Engineer: A tyrosine on a strand of bacterial Ribonuclease 3, an enzyme that cuts double-stranded RNA, offers both its ring and its backbone to an 81-residue minibinder.

The target sequence is: MLSPQRQGETPYDFARRLGLTFKDPRLLVRALTHRSYLNEHPEALEDNERLEFLGDAVLDFLVGEWLYHHFPEMPEGDLTRLRAALVCRDQLAAFAHQIELHRALLLGHGEEANGGRNRPTTLSAAFEALVGALYLDQGIEAVRRFLLPLLEPAMERILEARLDEDPKSRLQEWAQAQGYRAPTYHILEVRGPDHAREFDIEVRIEGQPYGRGKGPSKREASKSAAADALRKLGLA

The starting binder is: MSSSWDDRNMTLEEARENLKRIKRLQKRVARAERDVEGRLESGSDDEDSRRDLLDLDSALFTAEFLAEYFQLRIRRWEARQ

Predicted structure:
């Protein structure tokens, strides 16, 4: 493909479709400009890499802030894991795909021919650059409004996957379906030095032992105990 | 494949009530732990006090999981509205 003539979308049409009105449209064009495009268009002033750097920081802040307020009882370690899931490369590439960012990317001919328009690393970087550009043009509140419709469904999918895949949650749901009280987790023994602890945990249902597990933390040992109970119940 | 759509026979209001009960239980367990720790510090380090502390830690750990579980269910329910 020797020409930028493609079934793509202009940066202006892209912003309009998303309801984004840039005060400085050059920021939007820059966010969509891959380095390969800059190499072929000497009139272009800058690729999106510095905007990506800024957008990464803005995303970490906004997602962290959002999680803090949505889960006031959640321990810091769990908040950190959720934030990582929401801002990892694959998730950001999925957000880019949802808004069809690939259609508006400015790529050089070689990069286009090599599949760059659909490359997850390229898409995630451009999404971060778009966030950086929006932040510079309109401030943090505009970015928050832009991100919220993307974050809510992604969080729902992450939470659903946790509930469906977590053996402790599965056992809880089984017990509820049987009319039983919630399973209880009993720490039978803790061994080893503080930096290499081993927990031995038993899960009980209606007071009866059903599963047992070991791990380097209460969380891991209890997951193992619940998984053991599910196997014994024929549910795994 | 998942049947999570049916909320597993629990309403949003029931989940909220369960979360309140769990938070109250956490406070009661924390108070009981302080009492047991006080006995141990006063030189009453016996097998019954050590077992009590382990049982209370187990109860607290169970309650922490349940609080997280119900909070996640409540948030999922609200997101579907």
């Amino acid at each position: 493909m020797l020409s930028p003539q493609r079934q793509g979308e202009t940066p202006y049409d892209f912003a309009r479709r998303l309801g984004l009105t840039f005060k400085d449209p050059r920021l939007l064009v820059r966010a969509l400009t891959h380095r390969s495009y800059l190499n072929e268009h000497p009139e272009a002033l800058e690729d999106n890499e510095r905007l990506e750097f800024l957008g990464d920081a803005v995303l970490d802040f906004l997602v962290g802030e959002w999680l803090y307020h949505h889960f006031p009882e959640m321990p810091e370690g769990d908040l950190t894991r959720l934030r990582a899931a929401l801002v990892c490369r694959d998730q950001l590439a999925a957000f880019a795909h949802q808004i069809e960012l690939h259609r508006a990317l400015l790529l050089g001919h070689g990069e286009e021919a090599n599949g760059g328009r659909n490359r997850p690393t390229t898409l995630s970087a451009a999404f971060e650059a778009l966030v950086g550009a929006l932040y510079l043009d309109q401030g943090i509140e505009a970015v928050r409004r832009f991100l919220l419709p993307l974050l809510e469904p992604a969080m729902e999918r992450i939470l659903e996957a946790r509930l469906d895949e977590d053996p402790k949650s599965r056992l809880q749901e089984w017990a509820q379906a049987q009319g039983y009280r919630a399973p209880t987790y009993h720490i039978l023994e803790v061994r080893g030095p503080d930096h290499a602890r081993e927990f031995d945990i038993e899960v009980r249902i209606e007071g009866q032992p059903y599963g047992r597990g070991k791990g380097p933390s209460k969380r891991e040992a209890s997951k193992s105990a619940a998984a053991d109970a599910l196997r014994k119940l024929g549910l795994a | 494949m998942s049947s999570s759509w049916d909320d597993r026979n629990m309403t949003l209001e029931e989940a909220r009530e369960n979360l309140k009960r769990i938070k109250r239980l956490q406070k009661r367990v924390a108070r009981a732990e302080r009492d047991v720790e006080g006995r141990l510090e006063s030189g009453s380090d016996d097998e019954d006090s050590r077992r009590d502390l382990l049982d209370l830690d187990s109860a607290l750990f169970t309650a922490e999981f349940l609080a997280e579980y119900f909070q996640l269910r409540i948030r999922r329910w609200e997101a579907r509205q």

How do they meet?

Analyst: Every structure and binding outcome here is a computed prediction, with nothing measured in an assay. That tyrosine is the target's Y185. The binder's second helix crosses its strand, then runs along the helical surface around the target's Q172 and L163. This design is our first incumbent, the best so far, on which each variant is built and against which it is judged.

Engineer: True or false: S58K would boost the binder's affinity.

Analyst: False; predicted affinity falls sharply. The binder's S58, in the second helix, rests against the target's H186 and hydrogen-bonds to the backbone of I187. With lysine, no reliable complex emerges. A long, charged side chain probably cannot replace a small hydroxyl so close to the strand.

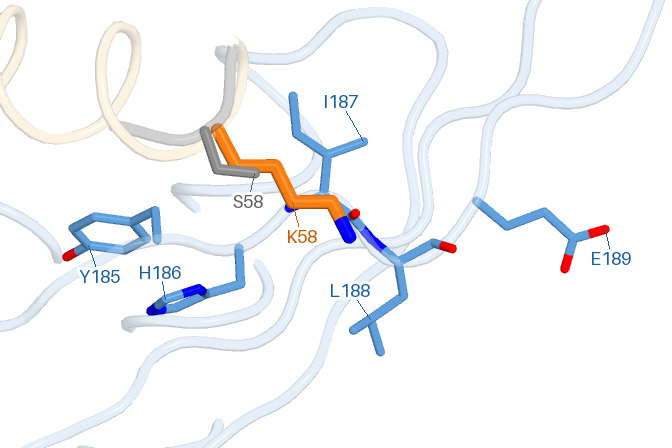
S58K is overlaid on the earlier pose near the target's H186 and I187, with the old side chain gray, the new one orange and target residues blue. Each close-up shows one of several predicted models, with close polar atoms joined by dashes; some don't hold up in repeat predictions, and the text doesn't count them.

Engineer: Does the variant with R8Y, L54R and A79R lose or gain affinity?

Analyst: It is predicted to lose affinity. The binder's R8 is a loop residue without a steady partner, while in its second helix L54 lies against the target's I187 and A79 grazes E156. The variant's placement is uncertain. Putting a charge against isoleucine could be costly, but the three substitutions cannot be separated.

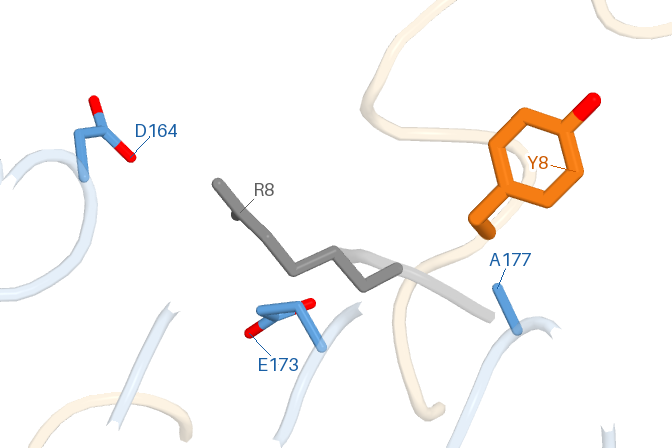
R8Y is shown with the target's D164, E173 and A177.

Engineer: State how Y69M alters the interaction.

Analyst: The predicted interaction is greatly diminished. The binder's Y69, further along the second helix, touches the target's L163, S169, Q172 and E173, and hydrogen-bonds to E173. The methionine variant finds no dependable binding position. This mostly polar patch seems to need a broad ring with a hydroxyl, and methionine has neither.

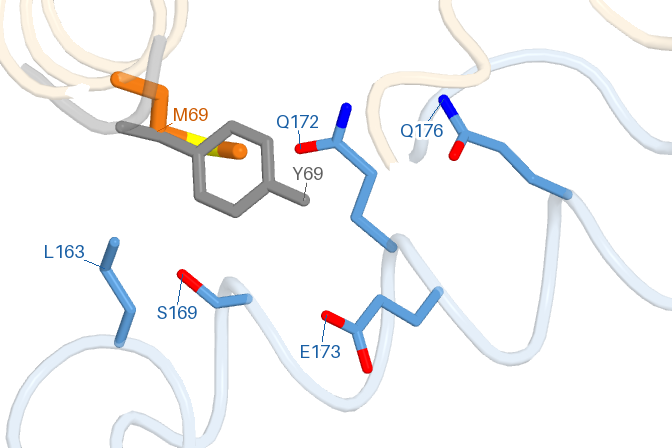
Y69M is shown among the target's L163, S169, Q172, E173 and Q176.

Engineer: Tell me what F61Y, E68R and R73Y together do to affinity.

Analyst: They lower it steeply in the prediction. All three lie in the binder's second helix. F61 sits among the target's Y185, K218, R219 and S222, E68 forms a salt bridge with R219, and R73 only brushes L163 and Q176. The new contacts are unresolved. Charge reversal opposite R219 is a suspect, though either tyrosine could contribute.

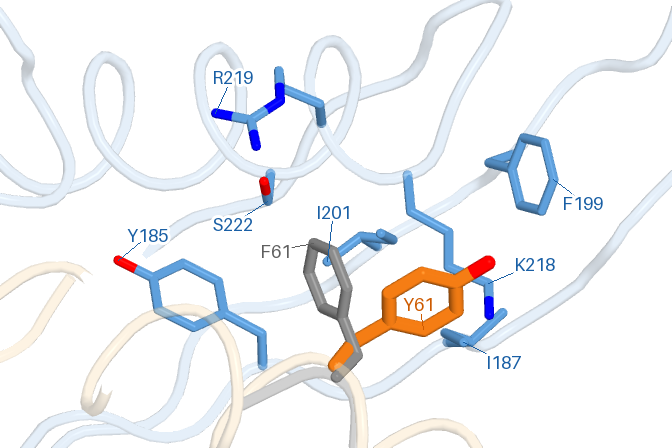
F61Y is overlaid on the earlier pose near the target's Y185, K218, R219 and S222.

Engineer: What is the expected binding outcome of E68Y?

Analyst: Probably much weaker binding. The binder's E68 lies near a like charge, the target's D78, but also pairs with the target's R219. Tyrosine removes both the repulsion and the salt bridge, and no convincing complex forms. I infer that the bridge matters more, although the ring's bulk may also hurt.

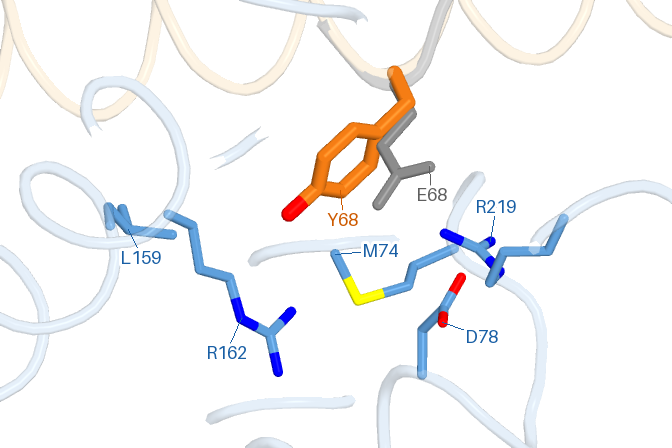
E68Y is overlaid on the earlier pose near the target's D78, R162 and R219.

Engineer: True or false: R8P, R75D and E78L together would boost affinity.

Analyst: True, predicted affinity goes up, and this variant becomes the incumbent. The binder's loop position 8 stays unengaged. Late in the second helix, R75 touches the target's F71 and hydrogen-bonds to the backbone of H70, whereas D75 gives up that bond and touches F71 and M74. The binder's E78 has no steady partner, while L78 skims the target's H70.

Elsewhere, the binder's L72 gains contact with the target's L163 and its R80 with E156, and its E68 no longer sits close to the target's D78. The helix may be settling more snugly, but no single substitution can take the credit.

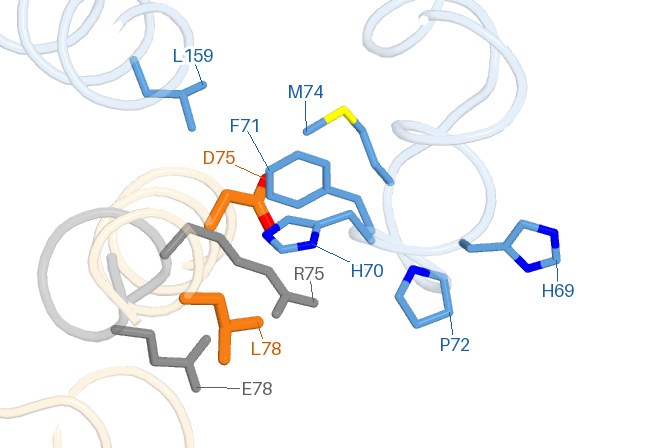
R75D and E78L are shown near the target's H70, F71 and M74.

Engineer: Does F61L lose or gain affinity relative to the new incumbent?

Analyst: It gains predicted affinity and takes over as incumbent. Like phenylalanine, the binder's L61 contacts the target's Y185, K218 and S222, but it exchanges R219 for the nonpolar I201. The binder's A79 also comes to rest on the target's E156. A smaller, branched hydrophobe apparently fits this pocket better than a flat ring.

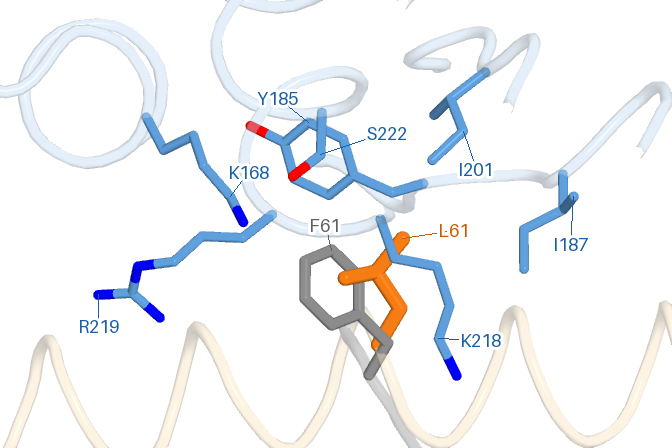
F61L is shown among the target's Y185, I201, K218, R219 and S222.

Engineer: State how R76I alters the interaction.

Analyst: The predicted interaction is enhanced, so R76I carries forward. Near the end of the second helix, the binder's R76 lies across the target's L159, E160 and L163, with a salt bridge to E160. Isoleucine keeps all three neighbors without the bridge, and the binder's Y69 adds a hydrogen bond to the target's Q176. Nonpolar contact with two leucines seems to be worth more here than the charge pair.

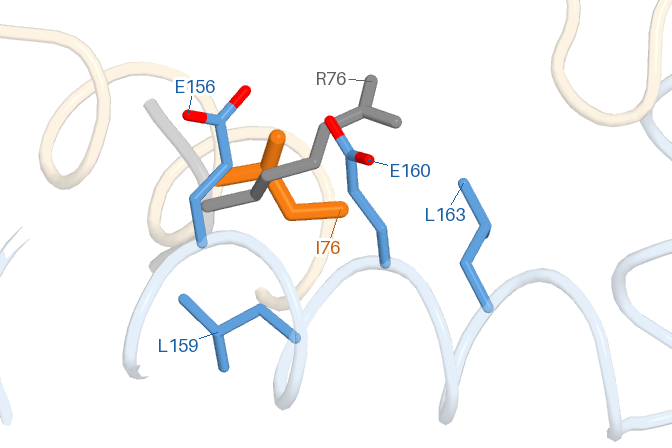
R76I is shown with the target's E156, L159, E160 and L163.

Engineer: Tell me what T62I, F65I and L66V do to affinity.

Analyst: They lower predicted affinity severely. In the middle of the binder's second helix, T62 touches the target's T184 and hydrogen-bonds to the backbone of Y185, F65 covers K168, S169 and Q172, and L66 meets A182. The variant has no trustworthy placement. It loses a hydroxyl, a ring and some reach at once, and any of these could matter.

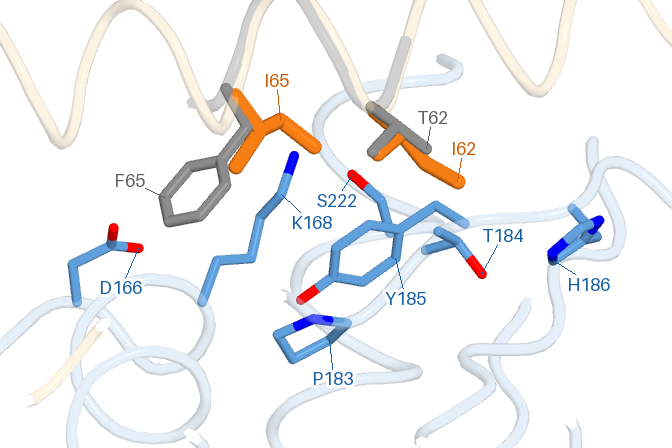
F65I and T62I are overlaid on the earlier pose near the target's K168, T184 and Y185.

Engineer: What is the expected binding outcome of D6V?

Analyst: Probably unchanged binding, so the incumbent stays. The binder's D6, in the opening loop, has no lasting contact. Valine reaches the target's L163, but the binder's R73 loses its own contact there, which may make it an even trade.

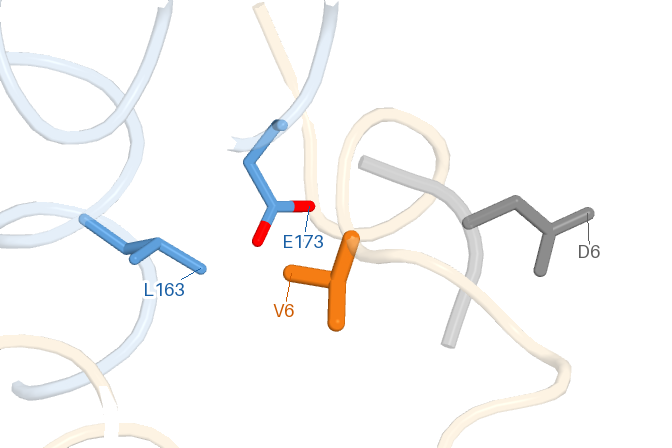
D6V is shown near the target's L163 and E173, with the old binder overlaid on the new pose.

Engineer: True or false: S3E would boost affinity.

Analyst: False; predicted affinity stays level. Neither serine nor glutamate at this binder loop position engages the target. A salt bridge appears elsewhere, between the binder's E64 and the target's R219, without evident benefit. The substitution is not kept.

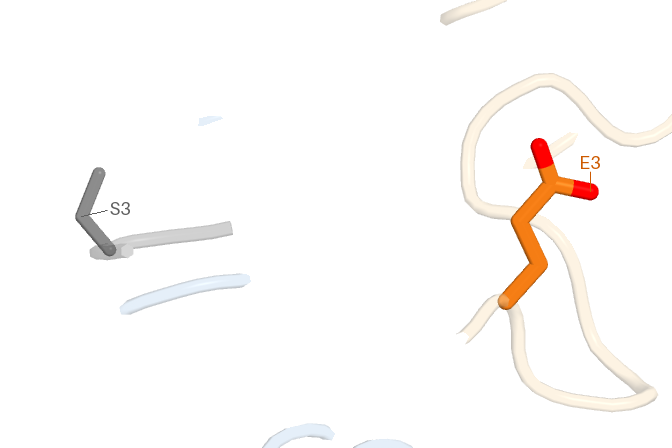
S3E is shown with the old binder overlaid on the new pose and no target residue near enough to draw.

Engineer: Does the variant with S58M, I76R and A79I lose or gain affinity?

Analyst: It loses a great deal of predicted affinity. In the incumbent's second helix, S58 bonds to the target's I187 backbone, I76 covers L159, E160 and L163, and A79 nestles against M155 and E156. The variant does not settle into a clear complex. Arginine at 76 is compatible with earlier complexes, so crowding at 58 or 79 is a likelier cause. Trouble at 58 would echo S58K, but is not isolated here.

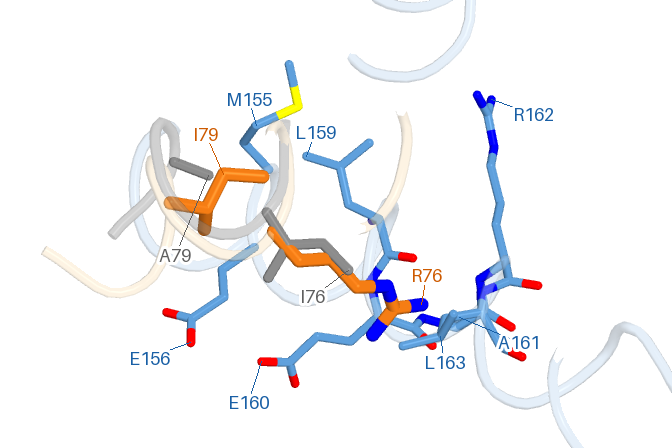
A79I and I76R are overlaid on the earlier pose near the target's M155, E156, L159, E160 and L163.

Engineer: State how D7P alters the interaction.

Analyst: It leaves the predicted interaction essentially unaltered, and the incumbent stands. The binder's D7 is a loop residue with no stable partner. Proline touches the target's E173, but this peripheral contact seems to add little.

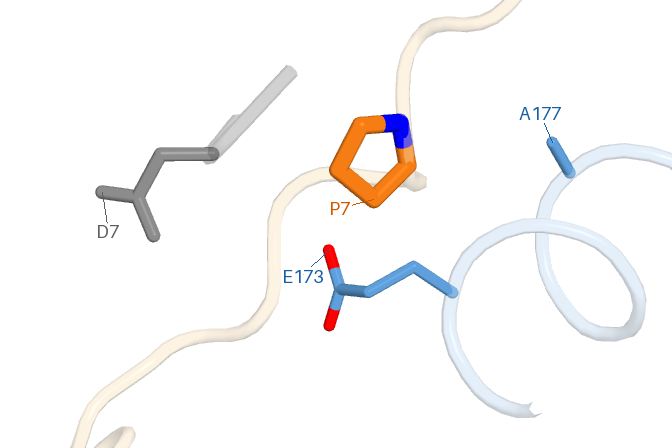
D7P is shown near the target's E173 and A177, with the old binder overlaid on the new pose.

Engineer: Tell me what E68N, Y69L and D75N do to affinity.

Analyst: They lower it heavily in the prediction. The binder's N68 loses the glutamate's bridge to the target's R219 and finds no other partner. L69 retains only the target's Q172, giving up L163, S169 and the hydrogen bonds to E173 and Q176. N75 rests on the target's F71, which D75 now only grazes, and the binder's R73 leaves the target's L163. The losses at 68 and 69 agree with the single substitutions there, though their shares are unknown.

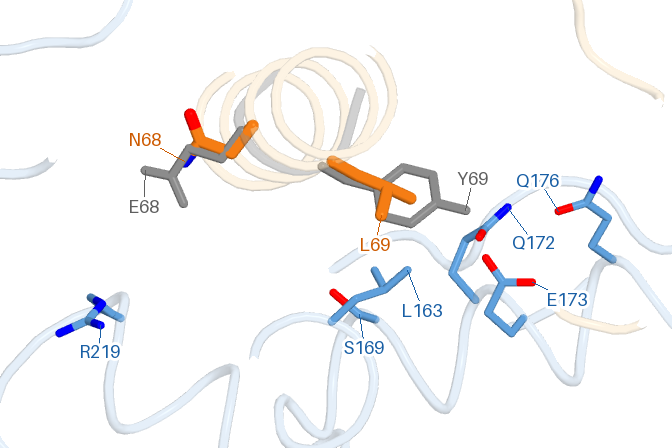
Y69L and E68N are shown with the target's Q172, E173, Q176 and R219.

Engineer: What is the expected binding outcome of E68R on its own?

Analyst: Probably far weaker binding. The binder's salt bridge to the target's R219 gives way to a positive charge on both sides, and no credible arrangement results. Every variant lacking this glutamate fares badly, which suggests that its negative charge is needed.

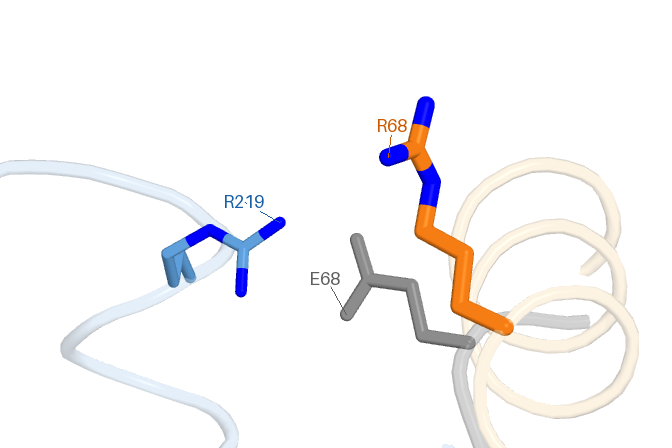
E68R is overlaid on the earlier pose beside the target's R219.

Engineer: True or false: S2I, S3E and S4D together would boost affinity.

Analyst: False; predicted affinity stays about level, and the incumbent remains. These positions at the binder's N-terminus make no steady contact before or after, so their chemistry probably matters little to the interface.

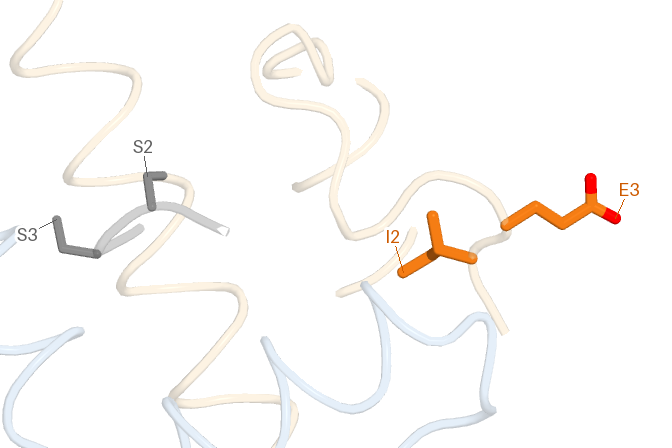
S2I and S3E are shown with the old binder overlaid on the new pose and no target residue within drawing range.

Engineer: Which design is best overall?

Analyst: The one carrying R8P, F61L, R75D, R76I and E78L. Its modelled interface is well defined, and it is predicted to bind far better than the start.

Its sequence is: MSSSWDDPNMTLEEARENLKRIKRLQKRVARAERDVEGRLESGSDDEDSRRDLLDLDSALLTAEFLAEYFQLRIDIWLARQ

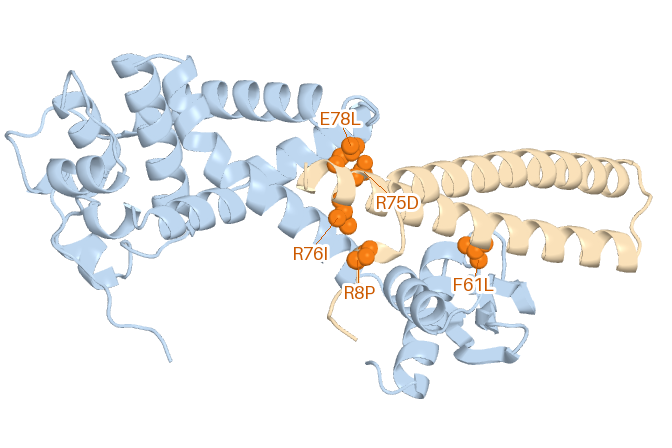
The final complex shows the target in pale blue, the binder in pale orange and the side chains that differ from the start as orange spheres.

Engineer: What does this target want from a binder?

Analyst: The predictions favor a helix with small hydroxyl side chains facing the target's strand, where the binder's S58 and T62 bond to the backbone of I187 and Y185. They favor leucine at binder position 61 beside the target's Y185, glutamate at 68 opposite R219, tyrosine at 69 reaching E173 and Q176, and isoleucine at 76 against L159 and L163.

Other contacts support these, though none is tested alone. The binder's L54, F65, L66, L72 and A79 supply nonpolar surface, while its D57 pairs with the target's K218, its R73 with E173, and its R80 with E156 and E160.

The predictions argue against a long side chain at binder position 58, a neutral or positive residue at 68, and an aliphatic replacement for Y69. Substitutions confined to the binder's opening loop offer no clear predicted gain.